Designing a minibinder against a Bacillus CDI immunity protein

An aspartate on a loop, flanked by an isoleucine and a pair of glutamates, stood out on the acidic binding site of this Bacillus CDI immunity protein domain. The binder was a minibinder of 87 residues. All structures and outcomes here came from computed models of the complex, and nothing was measured.

Target sequence: MNRILESQQIKESHFPITAFFNVLADSEFLEVIENLSKEVGTAINDVGCTFPCELEPDEESFEGIEFGVIDEEVIVDYPTFYYYLRIACDSYISDFPQYKEKIESLLKVIAQKYNIEEV

Starting binder: MELTEREVERIARGVQRQVPRIEALPGLVAYEIFRAGDRIVVTAFMRRGDVIVPKIYSMKIPLLESGEVDEEYLDKMFRRIVRYARR

Co-folded model of the target and the binder:
Amino acid sequence: MNRILESQQIKESHFPITAFFNVLADSEFLEVIENLSKEVGTAINDVGCTFPCELEPDEESFEGIEFGVIDEEVIVDYPTFYYYLRIACDSYISDFPQYKEKIESLLKVIAQKYNIEEV
Amino acid sequence: MELTEREVERIARGVQRQVPRIEALPGLVAYEIFRAGDRIVVTAFMRRGDVIVPKIYSMKIPLLESGEVDEEYLDKMFRRIVRYARR
Repeated sequence: MNRILESQQIKESHFPITAFFNVLADSEFLEVIENLSKEVGTAINDVGCTFPCELEPDEESFEGIEFGVIDEEVIVDYPTFYYYLRIACDSYISDFPQYKEKIESLLKVIAQKYNIEEV
Repeated sequence: MELTEREVERIARGVQRQVPRIEALPGLVAYEIFRAGDRIVVTAFMRRGDVIVPKIYSMKIPLLESGEVDEEYLDKMFRRIVRYARR
């Protein structure tokens, strides 16, 4: 079962970010979320993400986070990123409730970094 | 998609200009670049501890409508490959 359902995807162009969270193995999930909290991207073959701070000096800068799948990509703003991140994390917690406190701590760090109000 | 010999030559030269990025990858053991139908496939064989892991990437044929090489697209895709393969 996917962590992010098709009905939860806001628009088709966001496929790279939903694919990113859906292809993560359960064993890798916590490490990836911790890396995201530090603005460190990850990749599983040709599915991955890039933060602006990871760009080479001569690359054109962008605001947000870039998610790529094969030769497709999308740059999402931080509230959109957090929307999908929360969905993926809640799904993971449902399967692994022993990690709830750790994941909520990481989500708080991310929300604070990007000035996102939690519900 | 059928490509002329000149188009194949242009693509090969465009790809060759990008090869130094792949060759500079830390941990790279070997690489392959070939055409498979409508795709260019790049495989980076990366050392991970005691094993070699193939990282496989693909892109569309990098030609503009004019038949010239889409250098911006190649640059973008090879930078992504290098960034992802380091992981």

That aspartate was the target's D71, initially met by binder residues R39, Y73 and M77. The binder's second helix supplied most contacts, including salt bridges to target E56, D58, E59 and E73, while its third strand lay beside target N45 and D46. Each variant was compared with the parent sequence, meaning the best design up to then.

1. Changing Y to F at position 73, in the second helix, was predicted to weaken binding. The tyrosine had hydrogen-bonded to target D71, whereas phenylalanine only rested against it. The missing hydroxyl probably mattered, since a bare ring offers a carboxylate little. The parent sequence stayed.

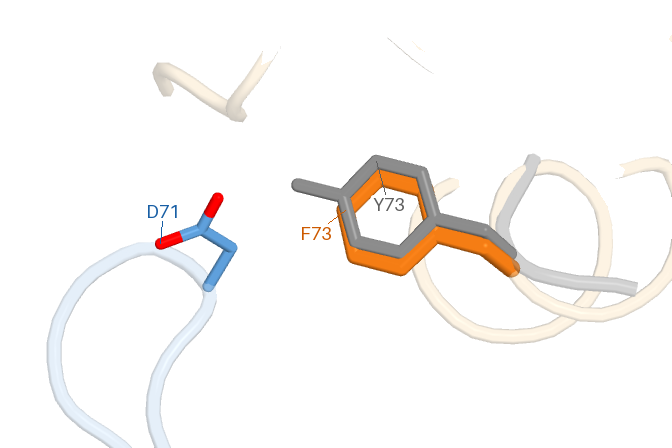
Y to F at position 73 beside target D71, with the old side chain gray, the new one orange and target residues blue. Each close-up shows one of several predicted models, with close polar atoms joined by dashes; the text counts only contacts that most of the models share.

2. R to A at position 10, R to S at 48, M to I at 77 and Y to R at 84 sent predicted binding far down. No reliable complex emerged. Binder R10 and R48 had made no lasting contact, but M77 had touched target D71, and Y84 had lain against target A43, D46 and G48, hydrogen-bonding to the G48 backbone. Losing that tyrosine was a plausible, unproven cause.

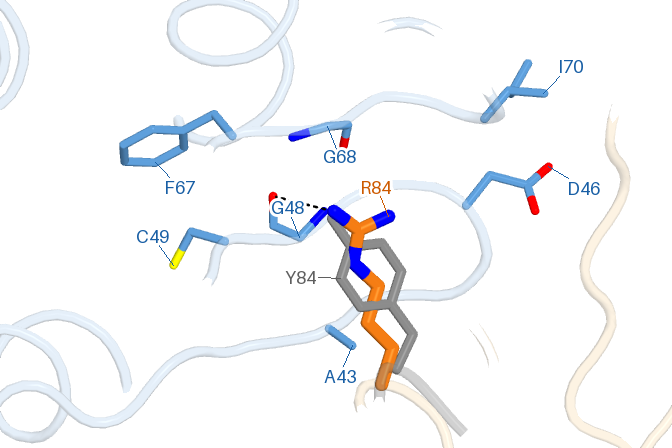
Y to R at position 84, near target A43, D46 and G48.

3. The variant with R to M at position 39, K to E at 76, R to K at 80 and Y to E at 84 was predicted to be much less able to bind. The model could not place it with confidence. In the parent sequence, R39 had paired with target D71, and K76 and R80 with target E73. Removing positive charges and adding glutamates likely suited this acidic surface poorly.

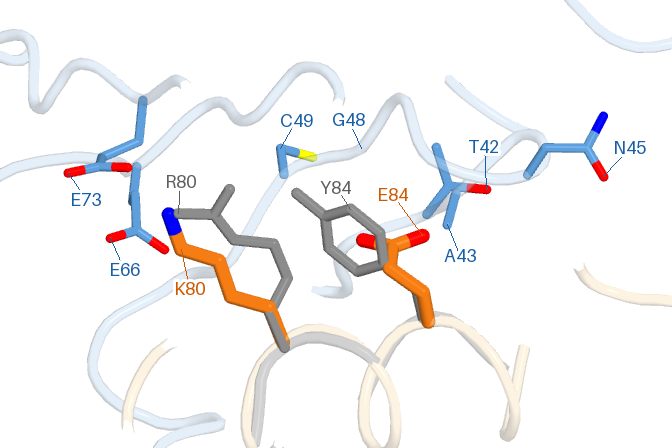
Y to E at position 84 and R to K at 80, overlaid on the parent pose near target A43, G48, E66 and E73.

4. In silico, Y to W at position 73 with R to T at 87 lowered affinity. Tryptophan leaned on target D71 without the tyrosine's hydrogen bond. At the binder's tail, arginine had covered target G41, T42 and A43 and bonded to the G41 backbone, while the shorter threonine hardly reached them. Either loss could have contributed, and neither change was kept.

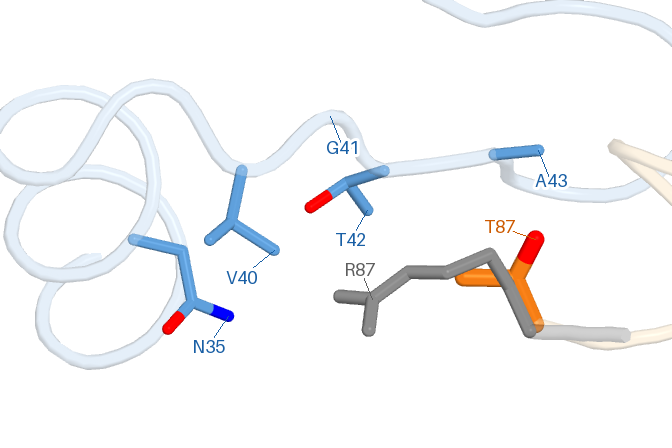
R to T at position 87, beside target G41, T42 and A43.

5. With I to F at position 56, in the third strand, expected binding was on par with the parent sequence. Isoleucine had only grazed target D46. Phenylalanine settled against target N45 and hydrogen-bonded to it through its own backbone. The added contact brought no clear benefit, and the change was not retained.

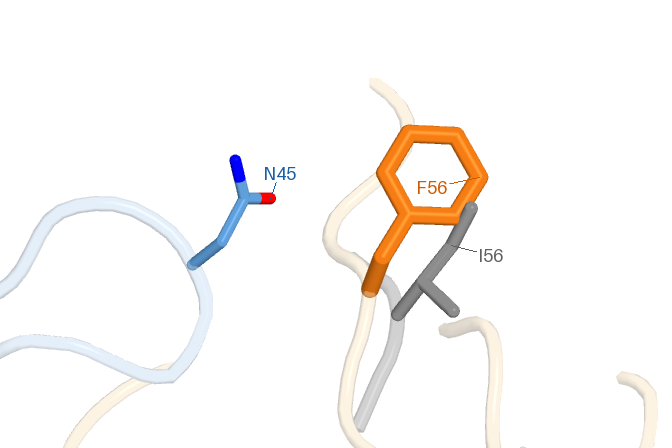
I to F at position 56, next to target N45.

6. Introducing R to Q at position 87 increased predicted affinity. Glutamine gave up the hydrogen bond to target G41 but stayed against T42 and A43, and binder K60 gained contact with target D71. This uncharged patch may have suited a neutral side chain with more reach than threonine. The variant became the parent sequence.

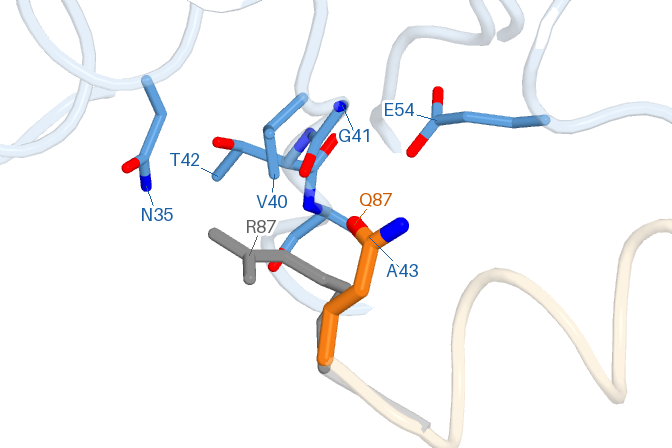
R to Q at position 87, beside target G41, T42 and A43.

7. Changing R to H at position 21, K to T at 55, K to R at 60 and Y to F at 84 greatly weakened modelled binding. H21 lost the salt bridge to target E56, while T55 met target N45 and R60 paired with target D71. F84 remained in place but lacked the tyrosine's hydrogen bonds to the target backbone at G48 and G68. That hinted at a role for the hydroxyl, although contacts from binder Y73, R79 and R80 also disappeared.

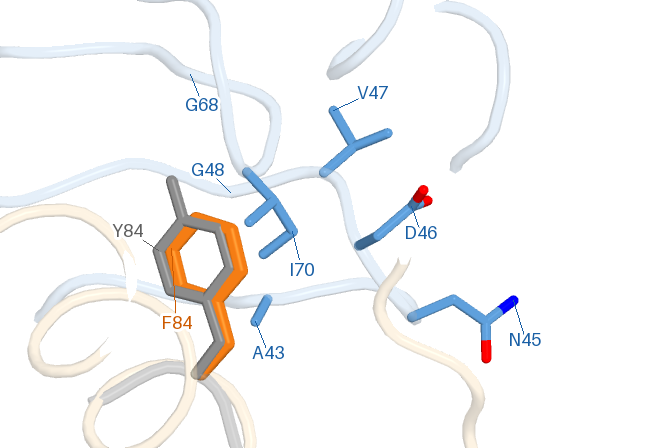
Y to F at position 84, among target A43, D46, G48, G68 and I70.

8. I to V at position 52 with M to K at 77 moved predicted binding up. Position 52 made no lasting contact either way. Where methionine had simply touched target D71, lysine formed a salt bridge and also bonded to the target's I70 backbone. Binder R80 gained a salt bridge to target D46, while Y73 let go of D71. The lysine seemed the likelier contributor, and both changes entered the parent sequence.

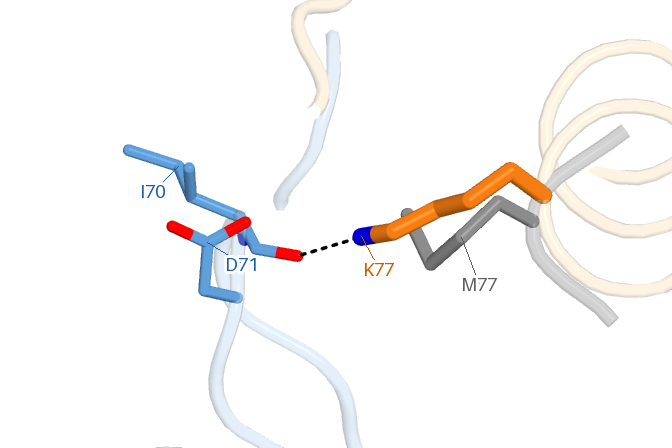
M to K at position 77, facing target I70 and D71.

9. The variant with I to S at position 56 and Y to Q at 84 appeared far less able to bind in the models, which found no dependable placement. I56 had made a backbone hydrogen bond to target N45. Serine could weaken the binder's strand, and glutamine lacks the broad ring that had covered target A43, D46 and G48, but their effects could not be separated.

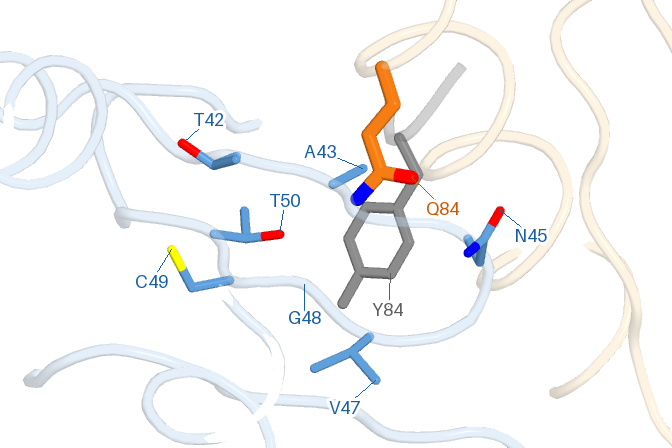
Y to Q at position 84, near target A43, V47 and G48.

10. In silico, R to Y at position 21 with M to I at 59 sharply lowered affinity. Position 21, in the first helix, had no stable contact before or after, and position 59, in the third strand, only brushed target D71. Elsewhere, binder I56 lost its bond to target N45 and K76 its bridge to target E73, while other hydrogen bonds formed. The contacts did not explain so large a drop.

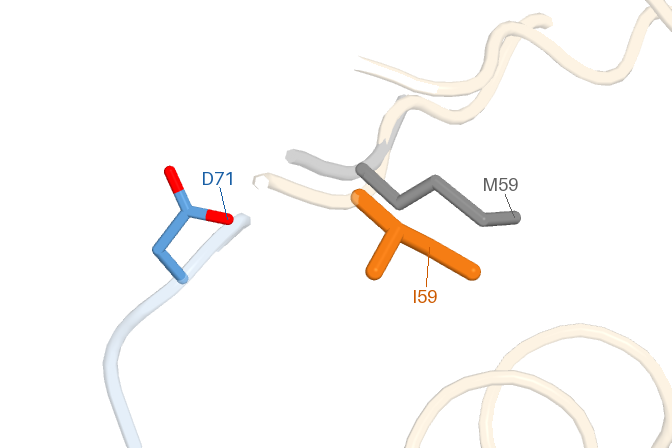
M to I at position 59, near target D71.

11. With R to E at position 48, I to V at 56, S to A at 58 and R to M at 79, expected binding was much weaker. Position 48 stayed clear of the target, and V56 and A58 gained backbone hydrogen bonds to target D46. However, R79 had bridged to target E56 and D58, whereas methionine only touched E59. Removing a positive charge from that acidic loop probably hurt.

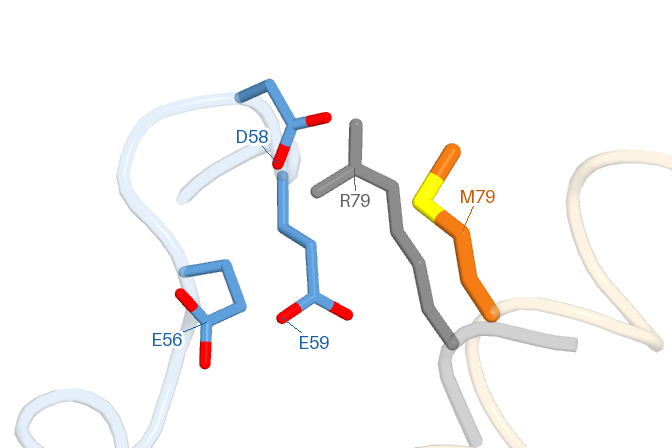
R to M at position 79, facing target E56, D58 and E59.

12. Introducing Y to R at position 57, in the third strand, greatly decreased predicted affinity. Tyrosine had lain against target N45 and D46. Arginine bonded to the target backbone at N45 and V47, but the binder shifted, and its R39 and K77 lost their salt bridges to target D71. The ring apparently helped seat the binder in a way that extra charge could not.

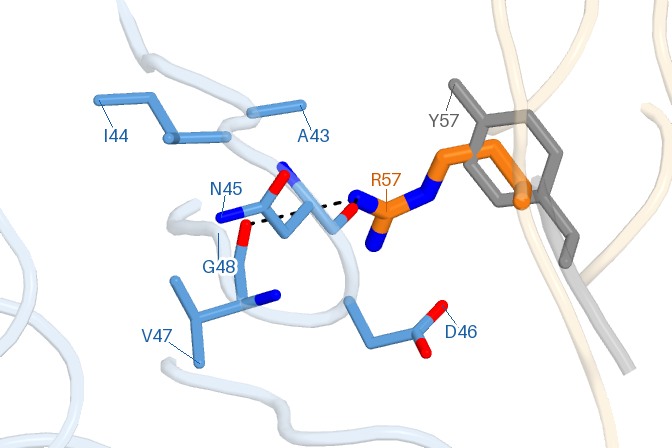
Y to R at position 57, beside target N45, D46 and V47.

13. Changing Y to K at position 57 and K to R at 76 was predicted to weaken binding severely. No trustworthy complex was obtained. Arginine preserved the charge that had paired with target E73, so suspicion fell mainly on again removing the ring beside target N45 and D46.

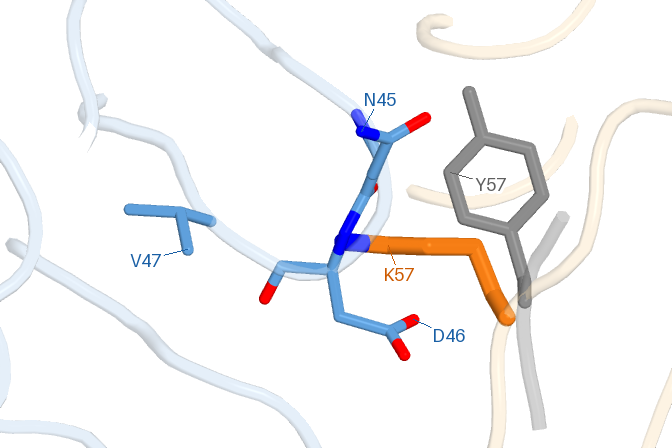
Y to K at position 57, near target N45, D46 and V47.

14. S to Y at position 58 with K to D at 77 drove computed binding far down. Serine had skimmed target D46 and I70, and tyrosine made a backbone hydrogen bond to D46. D77 kept neither of lysine's links to target I70 and D71, and binder R80 also lost its bond to I70. Repulsion between the new aspartate and target D71 was a reasonable explanation.

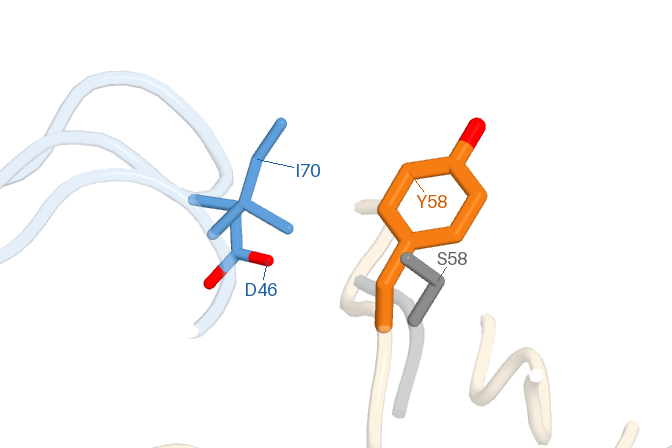
S to Y at position 58, near target D46 and I70.

15. The variant with T to I at position 43, I to F at 56, K to Y at 76 and V to A at 82 was predicted to be better able to bind. Positions 43 and 82 remained off the interface. F56 added a backbone-to-backbone hydrogen bond with target D46. Y76 traded the salt bridge to target E73 for contact with E66 and E73 and a hydrogen bond to E66. Binder Y84 regained its bond to target G68, though K77 lost its bridge to D71. No single change could be credited, and all four joined the parent sequence.

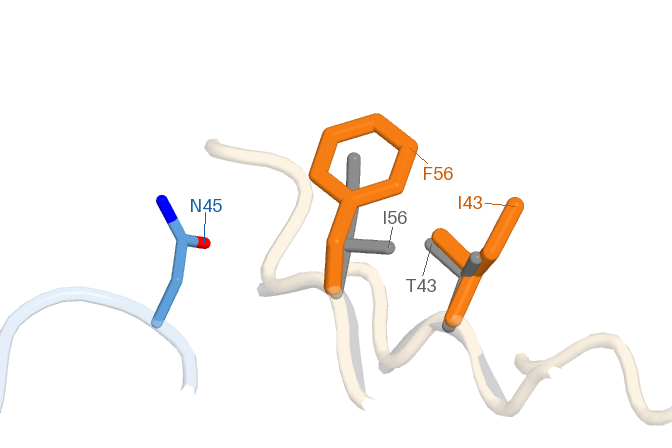
I to F at position 56 and T to I at 43, with target N45.

16. In silico, F to M at position 56 with Y to R at 84 lowered affinity substantially. M56 kept the backbone bond to target N45 but lost the one to D46. R84 bonded to the target backbone at D46, G48 and G68 and formed a salt bridge with D46, but no longer lay against D46 and V47. Polar contacts seemingly could not make up for the lost rings.

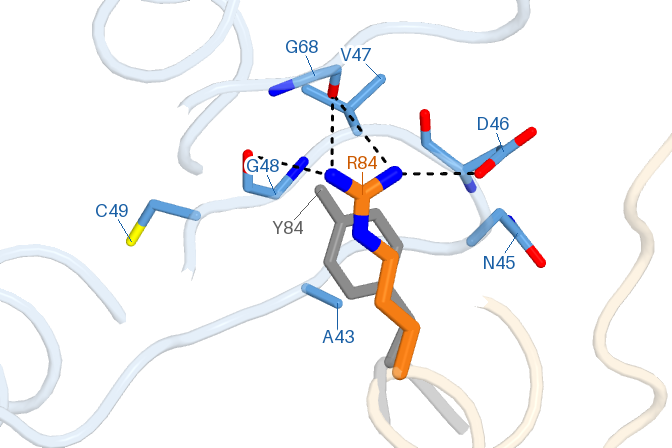
Y to R at position 84, among target A43, D46, V47, G48 and G68.

Variant 15 was the best overall, with a confidently modelled interface and far better predicted binding than the start. It carried I43, V52, F56, Y76, K77, A82 and Q87.

Final binder: MELTEREVERIARGVQRQVPRIEALPGLVAYEIFRAGDRIVVIAFMRRGDVVVPKFYSMKIPLLESGEVDEEYLDYKFRRIARYARQ

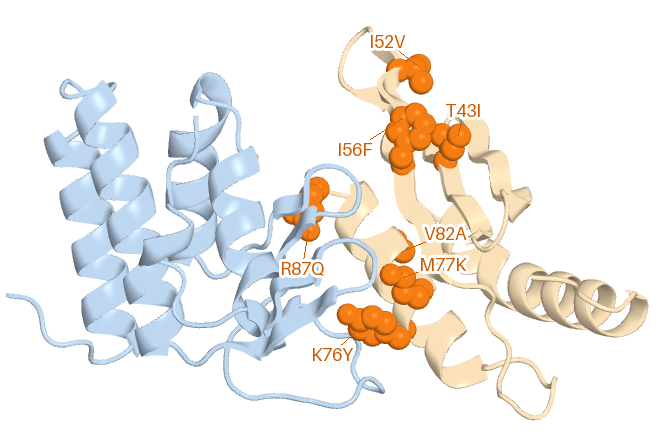
The final complex, with the target pale blue, the binder pale orange and side chains that differ from the start as orange spheres.

The predictions favored a binder with well-seated tyrosines surrounded by positive charge. Y84 covered target A43 and D46 to G48 while bonding to the G48 and G68 backbone. Every variant replacing it did far worse, though always alongside other changes. Y57 suited target N45 and D46, next to backbone hydrogen bonds from position 56. Binder R21, R79 and R83 served the acidic stretch from target E56 to E59, while R39, K60, K77 and R80 met target D46, I70 and D71. The best design also had tyrosine at 76 against target E66 and E73, and neutral glutamine at 87 by target G41 and T42. The models argued against acidic residues at 76, 77 or 84, losing the charge at 79, removing the hydroxyl at 73, and trading the rings at 57 or 84 for charged side chains, even when those made new hydrogen bonds.